Tuning a nanobody against a MerR regulator

The target is a DNA-binding transcriptional MerR regulator from Actinomycetes.

Target sequence: MRIGELARATGTTPRALRHYEAAGLIASARASNGYRVYSPAAITRVRNIRHFLDAGLTLEDVAAFESCLDGDVATTSPSPAGLRVAHDRLAALDRRIAAQLEIRTRLANALAHHSIVGV

Starting nanobody, numbered sequentially along the chain: QVQLAETGGGLVQPGGARTLSCAASESISRFHVMGWYRQAPGKPRELVAEIFRNGDTNYGDSLKGRFTISRDNAANTVNLQMNNLAPEDTALYYCNAENLEGGDVLQYWGQGTQVTVSS

Co-folded model of the target and the binder:
Amino acid sequence: MRIGELARATGTTPRALRHYEAAGLIASARASNGYRVYSPAAITRVRNIRHFLDAGLTLEDVAAFESCLDGDVATTSPSPAGLRVAHDRLAALDRRIAAQLEIRTRLANALAHHSIVGV
Amino acid sequence: QVQLAETGGGLVQPGGARTLSCAASESISRFHVMGWYRQAPGKPRELVAEIFRNGDTNYGDSLKGRFTISRDNAANTVNLQMNNLAPEDTALYYCNAENLEGGDVLQYWGQGTQVTVSS
């Protein structure tokens, strides 16, 4: 199937699929006319890649789950390497949340100094 | 913060050649796609050439054969070799890099370098 057909079948865009291919997560062959052609197996791989991205993983993180991409990721236990990558991503998200909370606290304190005093 | 810096622009005679170079503040191997766009006065910005991490290339219409994009990992640059330049190639040439983060396409742009082909 061509890249447009794969994008429609998986609810993504041709540009995103080019990124997945550049990351080595999907593969194409060249047709005689130069167009990229993907096997039907690519549908499963793209759906699994999107599942991990929707869970908050980066495309680079998904490389640690490559062995799972051809199957049912909902029923497959992650490898120790995959679990480490997922835990590291969660820790990174926690740090970003803490940083944003600090910013919010600073703004809230600044607003408290400008509170209208009714008396 | 990703920074892209273009070099190699300037004045060139018709039929001449020029190599544009784009240096990145980070390793170019981190980007899924890097490339060159151009914008001539009164025209929309258009793709000139792009190179994917896996080595695949894509060129704007009628530019393949005259223009060649390549990656130099040792210099950490993406280069555009332009041959047989004509006045219609006069434009501001921009370096571009793309990643996919959290399912979103993130783009980074240079400031651009002017190429002027004298008539």
């Amino acid at each position: 199937m061509r890249i447009g057909e794969l994008a429609r079948a998986t609810g993504t865009t041709p540009r995103a699929l080019r990124h997945y291919e550049a990351a080595g997560l999907i593969a194409s062959a060249r047709a005689s006319n130069g167009y990229r052609v993907y096997s039907p197996a690519a549908i499963t791989r793209v759906r699994n890649i999107r599942h991990f991205l929707d869970a908050g993983l980066t495309l680079e993180d998904v490389a640690a789950f490559e062995s799972c991409l051809d199957g049912d990721v909902a029923t497959t236990s992650p490898s120790p390497a995959g679990l480490r990558v997922a835990h590291d991503r969660l820790a990174a998200l926690d740090r970003r949340i803490a940083a944003q909370l600090e910013i919010r606290t600073r703004l809230a304190n600044a607003l408290a100094h400008h509170s209208i005093v009714g008396v | 913060q990703v920074q892209l810096a273009e070099t190699g622009g300037g004045l060139v005679q018709p039929g001449g050649a020029r190599t544009l170079s784009c240096a990145a503040s980070e390793s170019i191997s981190r980007f899924h796609v890097m490339g060159w766009y151009r914008q001539a006065p009164g025209k929309p910005r258009e793709l000139v050439a792009e190179i994917f991490r896996n080595g695949d290339t894509n060129y704007g219409d009628s530019l393949k054969g005259r223009f060649t994009i390549s990656r130099d990992n040792a210099a950490n640059t993406v280069n555009l070799q332009m041959n047989n330049l004509a006045p219609e190639d006069t434009a501001l040439y921009y370096c571009n890099a793309e990643n996919l983060e959290g399912g979103d396409v993130l783009q980074y742009w240079g400031q651009g370098t002017q190429v002027t082909v004298s008539s």

All structures and outcomes here are computed predictions, plausible but never checked by measurement.

The first variant is D56Y+L100M. The binder's D56, in CDR2, forms a salt bridge with target R36 but sits near the like-charged E21, while L100, in CDR3, rests against target H19, Y20 and L59. What the pair does, basically, is sharply reduce predicted binding. The model finds no reliable pose, and either substitution could be responsible. The starting design remains the current lead.

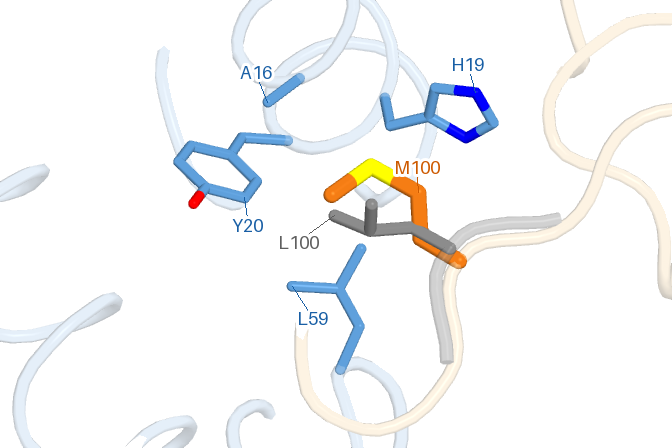
L100M overlaid on the earlier pose, with the old side chain gray, the new one orange and target A16, H19, Y20 and L59 blue. Only one of the repeated predictions is pictured each time, with dashes for its possible hydrogen bonds; the text goes by what most predictions agree on, which may be fewer bonds.

R30N+F52W changes a CDR1 arginine with no steady contact and a CDR2 phenylalanine touching target R18 and A22. It makes predicted binding stronger and becomes the current lead. N30 stays unengaged, but W52 extends to target R15 and H19. The larger ring probably covers this helix better, although binder N54 loosens from A22 and D56 loses its bridge to R36.

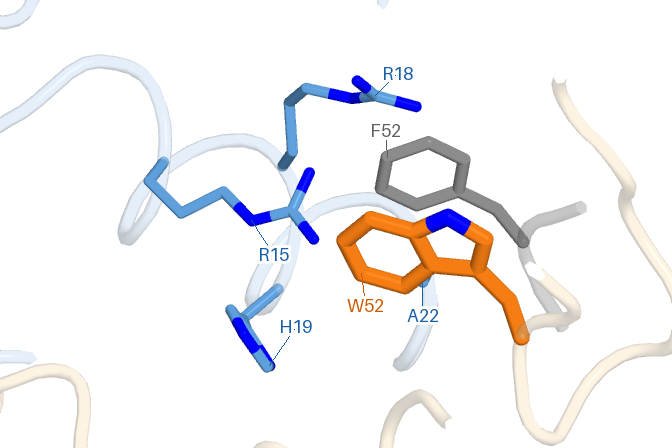
F52W with target R15, R18, H19 and A22.

N54S+L100H alters a CDR2 asparagine that grazes target A22 and the leucine against target H19, Y20 and L59. It is likely a major setback, with no dependable pose. Polar histidine may suit that greasy patch poorly, though its effect is not isolated.

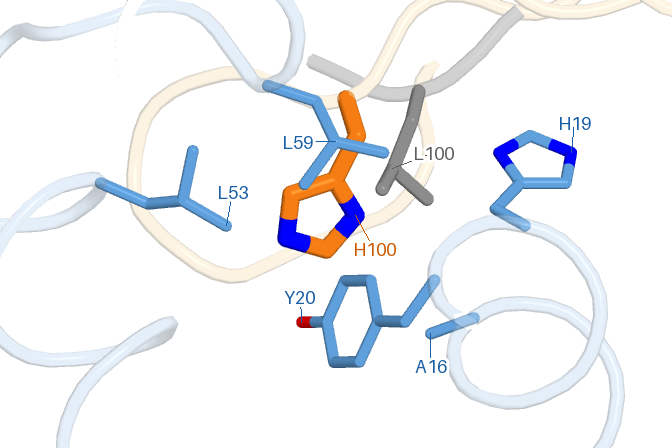
L100H with target A16, H19, Y20, L53 and L59.

N54Y+E98S changes the same asparagine and a CDR3 glutamate that bridges to target R15 and hydrogen bonds to H19. Its basic effect is a steep drop in expected binding. No clear pose emerges, plausibly because serine has neither glutamate's charge nor its reach.

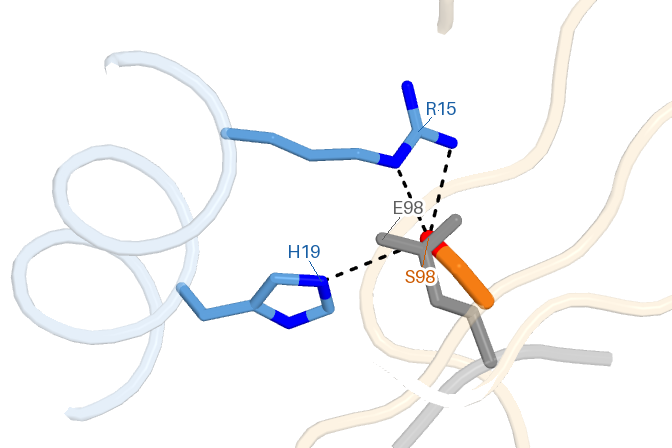
E98S with target R15 and H19.

W52F+E101D shrinks the ring lying across target R15, R18, H19 and A22, and shortens a CDR3 glutamate that brushes target R96. It makes modelled binding weaker. F52 keeps only R18 and A22, and contacts gained by binder V33 and N54 apparently do not compensate. This strengthens the case for tryptophan.

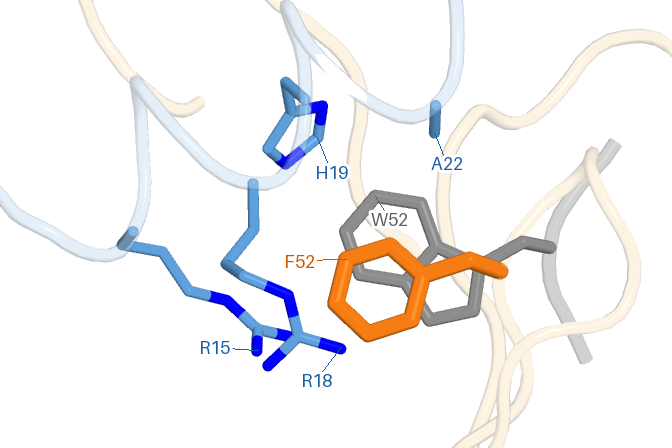
W52F with target R15, R18, H19 and A22.

W52E+E98Q replaces that tryptophan and the glutamate holding target R15 and H19. It is likely a large step backward, and the model cannot place the nanobody reliably. Losing a broad ring and a salt bridge together is probably too costly, even with a new acid near the target's arginines.

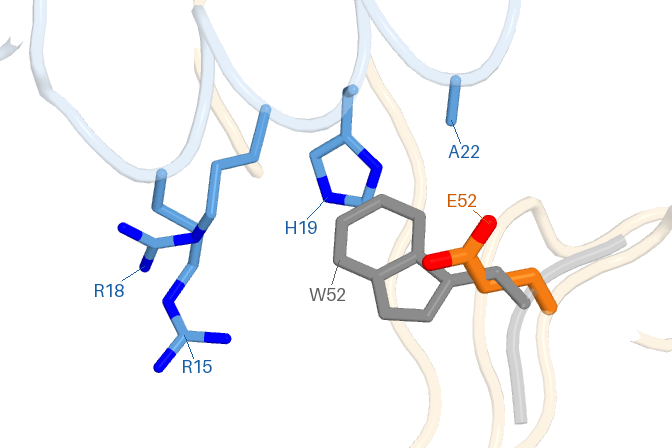
W52E with target R15, R18, H19 and A22.

G103T adds a side chain to a CDR3 glycine that skims target T12, A16, Y20 and L53. What it does, basically, is leave predicted binding as it was. Threonine finds no lasting contact, and the current lead stays.

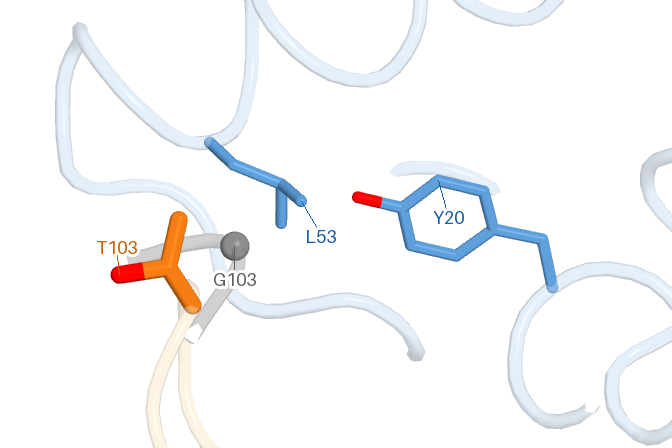
G103T with target Y20 and L53.

E101S removes the charge that brushes target R96. It makes computed binding little different and is not kept. S101 has no steady partner, suggesting the glutamate contributes little. Binder D56 regains its bridge to R36, while binder H32 and V105 lose their links to target E60 and R15, respectively.

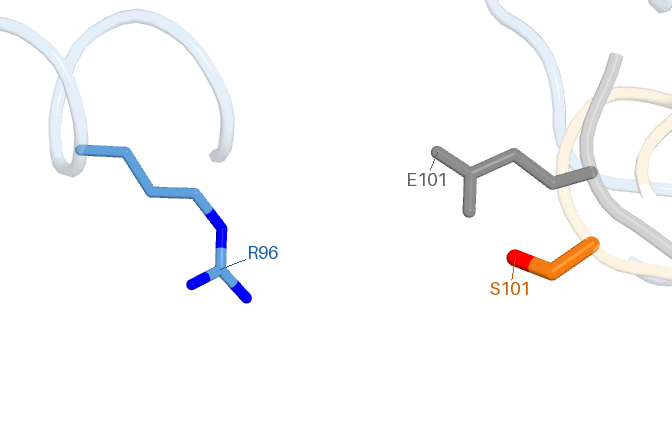
E101S with target R96.

V105I enlarges a CDR3 valine lying against target R15 and A16. It is likely an improvement and becomes the current lead. I105 touches just R15, and binder D56 recovers its bridge to R36. The extra carbon may fit the arginine's hydrocarbon stem better, but the contacts do not clearly explain the gain.

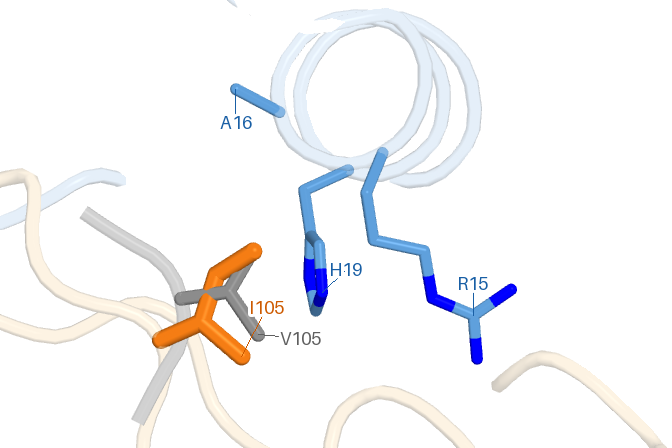
V105I with target R15, A16 and H19.

N30R+E98D restores arginine at an unengaged position and shortens the glutamate holding target R15 and H19. In essence, it cuts predicted binding heavily. D98 keeps the salt bridge and hydrogen bond but no longer nestles against H19. Since R30 still has no steady partner, the shorter acid is the likelier cause.

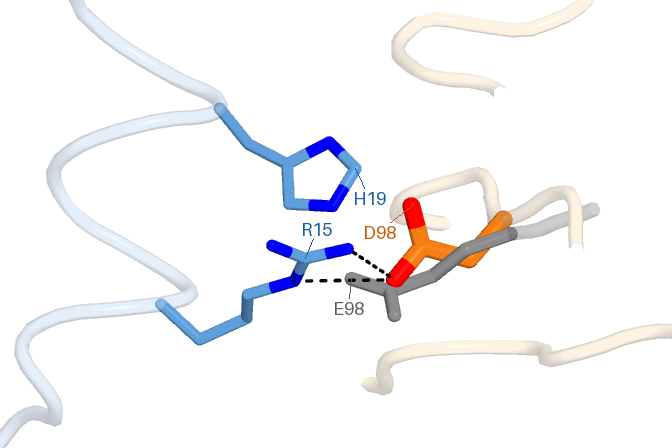
E98D with target R15 and H19.

H32Y+N54W replaces a CDR1 histidine that hydrogen bonds to target H19 and E60, and the asparagine against target A22. It makes expected binding weaker. Y32 touches target H19 and L59 and bonds to the L59 backbone, W54 covers A22 and A23, and the binder's G103 backbone bonds to target Y20 and R50. These gains may not repay the loss of the histidine's hydrogen bonds, D56's salt bridge and E98's packing.

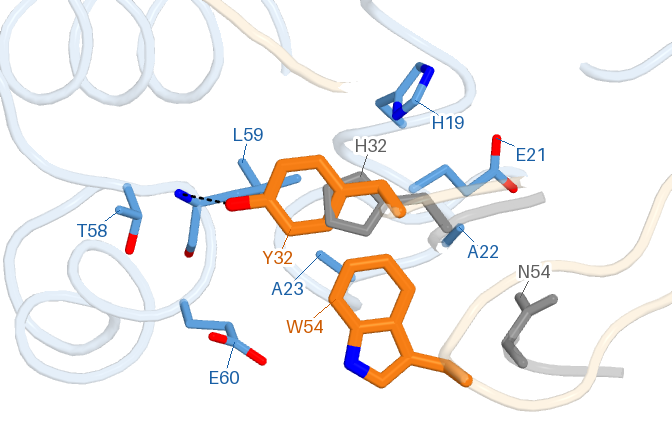
H32Y+N54W with target residues including H19, A22, A23, L59 and E60.

H32N+E50Y changes that histidine and a CDR2 glutamate paired with target R15. It is likely a serious setback, leaving no trustworthy pose. Taking an acid from beside R15 is a plausible cause, though asparagine may also miss the histidine's partners.

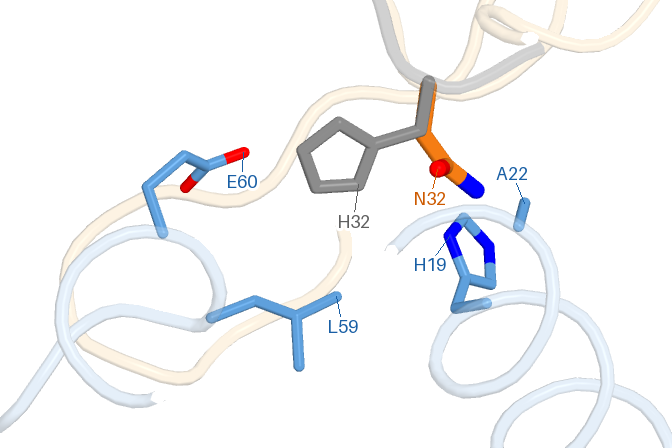
H32N overlaid on the earlier pose, with target H19, A22, L59 and E60.

E50S+N54Y swaps the same partner of target R15 and the asparagine beside target A22. What this does is greatly reduce modelled binding. The pose is uncertain, so the lost charge and the added bulk both remain suspects.

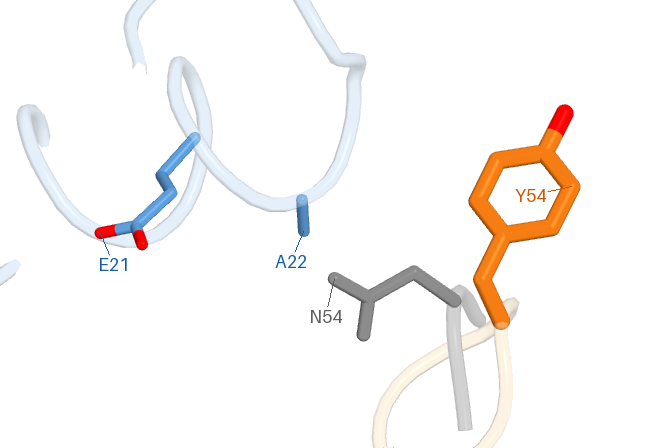
N54Y overlaid on the earlier pose, with target E21 and A22.

V33S+E98D alters a CDR1 valine in faint contact with target R15 and H19, and the glutamate bonded to both. It makes predicted binding far weaker, with no settled pose. A second poor result involving D98 suggests that length matters there as well as charge.

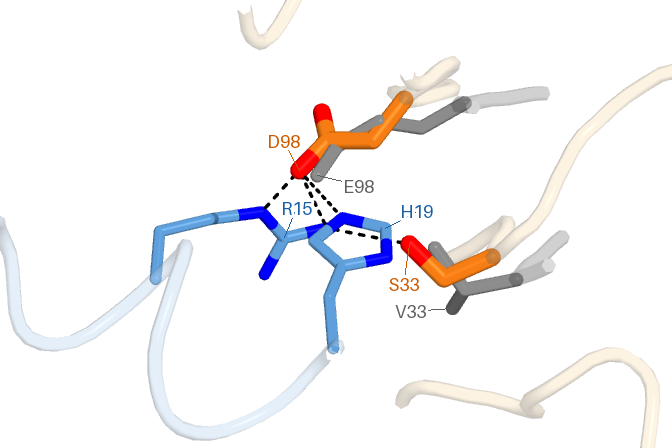
V33S+E98D with target R15 and H19.

E50Q+R53Y replaces CDR2 residues that form salt bridges with target R15 and E60, respectively. It is likely a heavy loss. No convincing pose appears, perhaps because neutral side chains cannot sustain those charge pairs.

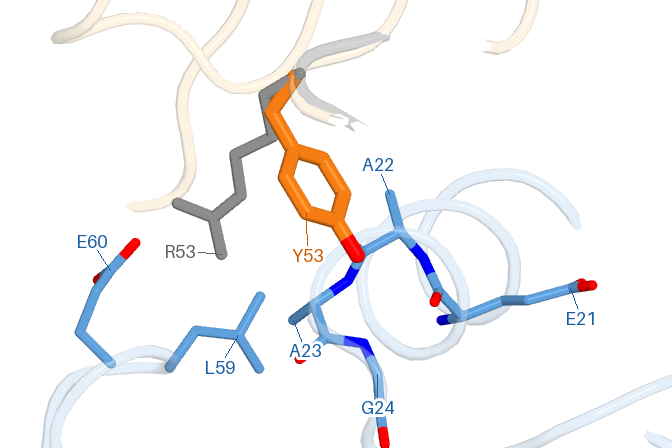
R53Y overlaid on the earlier pose, with target residues including A22, L59 and E60.

N58Y+E101I changes a CDR2 asparagine that just reaches target R18 and a glutamate with no steady partner. What it does, basically, is boost predicted binding, making it the current lead. Y58 hydrogen bonds to target R36, I101 stays free, and binder L100 picks up target A16. Tyrosine's reach may explain the gain, despite the loss of the binder's D56 bridge to R36 and H32 bond to H19.

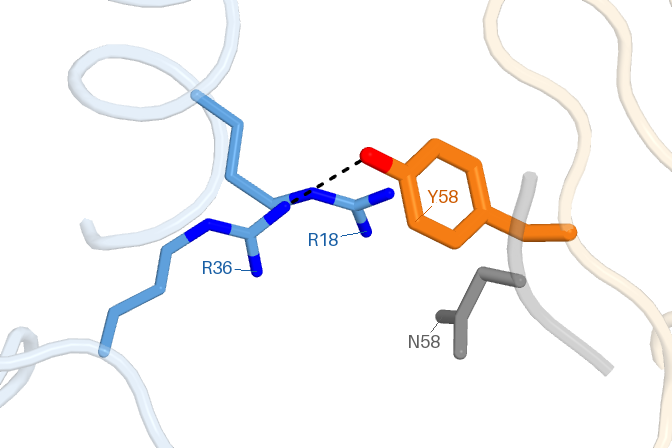
N58Y with target R18 and R36.

N54D+L100V puts a charge at the fringe of target A22 and shortens the leucine against target A16, H19, Y20 and L59. It makes computed binding much weaker. V100 loses A16 and Y20. Binder D54 and D56 now pair with target R18 in place of E50, and D54 sits near the target's negative E21. Both thinner packing and repulsion could contribute.

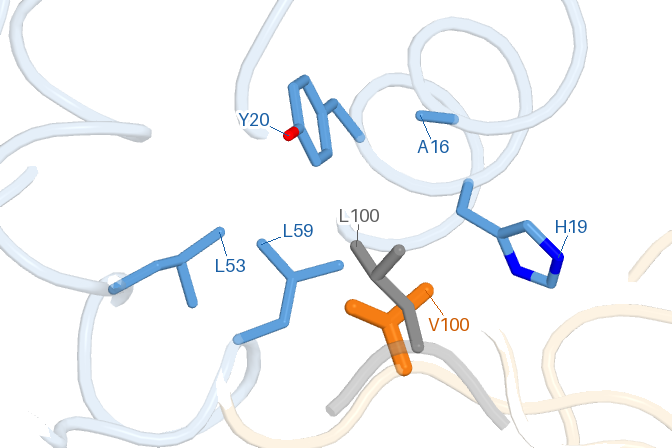
L100V with target A16, H19, Y20, L53 and L59.

V33D+L100Y changes the valine grazing target R15 and H19, along with that same leucine. It is likely a severe setback, and the model settles on no pose. Tyrosine may be too bulky for the patch, or aspartate too costly to bury.

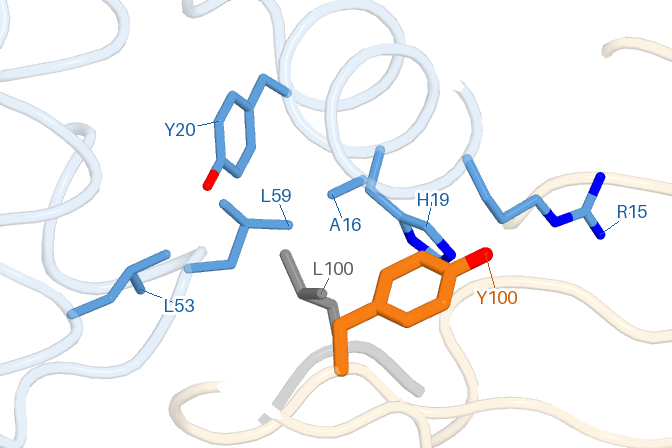
L100Y overlaid on the earlier pose, with target residues including H19, Y20 and L59.

R53H+G103L replaces the arginine paired with target E60 and the glycine that skims target L53. It makes predicted binding stronger and becomes the current lead. H53 has no steady contact and L100 slips off target A16, but L103 settles against target R50, L53 and D54. Leucine seems to reach a surface that threonine did not, outweighing the lost salt bridge.

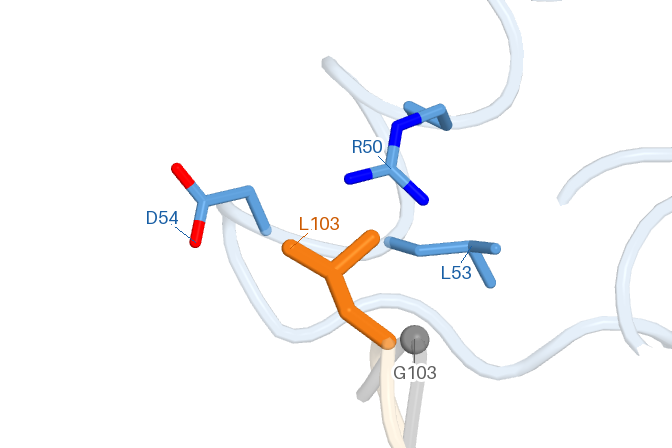
G103L with target R50, L53 and D54.

The best design overall carries R30N+F52W+R53H+N58Y+E101I+G103L+V105I. It has a confidently modelled interface and is predicted to bind far better than the start.

Final sequence: QVQLAETGGGLVQPGGARTLSCAASESISNFHVMGWYRQAPGKPRELVAEIWHNGDTYYGDSLKGRFTISRDNAANTVNLQMNNLAPEDTALYYCNAENLIGLDILQYWGQGTQVTVSS

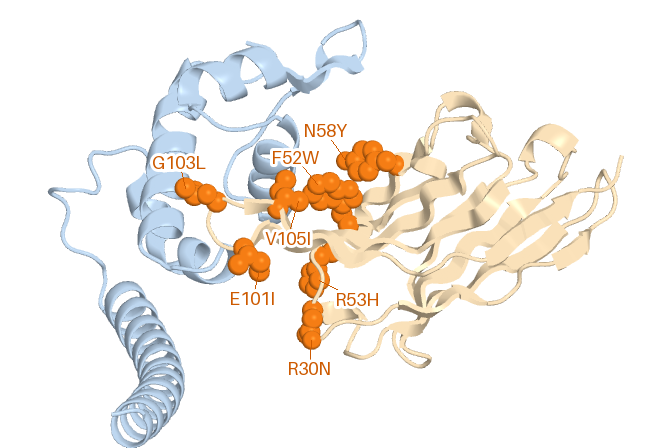
The final complex, with the target pale blue, the binder pale orange and the substituted side chains as orange spheres.

The predictions favor a binder centered on the target helix carrying R15, R18, H19 and A22. Binder glutamates at 50 and 98 meet R15, with E50 also pairing with R18 and E98 bonding to H19. Tryptophan at 52 spans the helix, and histidine at 32 links target H19 and E60. Leucine at 100 fits the patch formed by target H19, Y20 and L59.

Around that core, the favored designs have isoleucine at 105 against target R15, tyrosine at 58 reaching target R36, and leucine at 103 on the helix bearing target R50, L53 and D54. Binder positions 30 and 101 make no steady contact, and the salt bridge from binder position 53 appears dispensable.

The predictions disfavor neutralizing either core glutamate, shortening E98, shrinking W52, replacing H32, or making L100 smaller, bulkier or more polar. These warnings all come from paired substitutions, so each is an inference. Extra contacts at the rim do not seem to pay when the core is disturbed.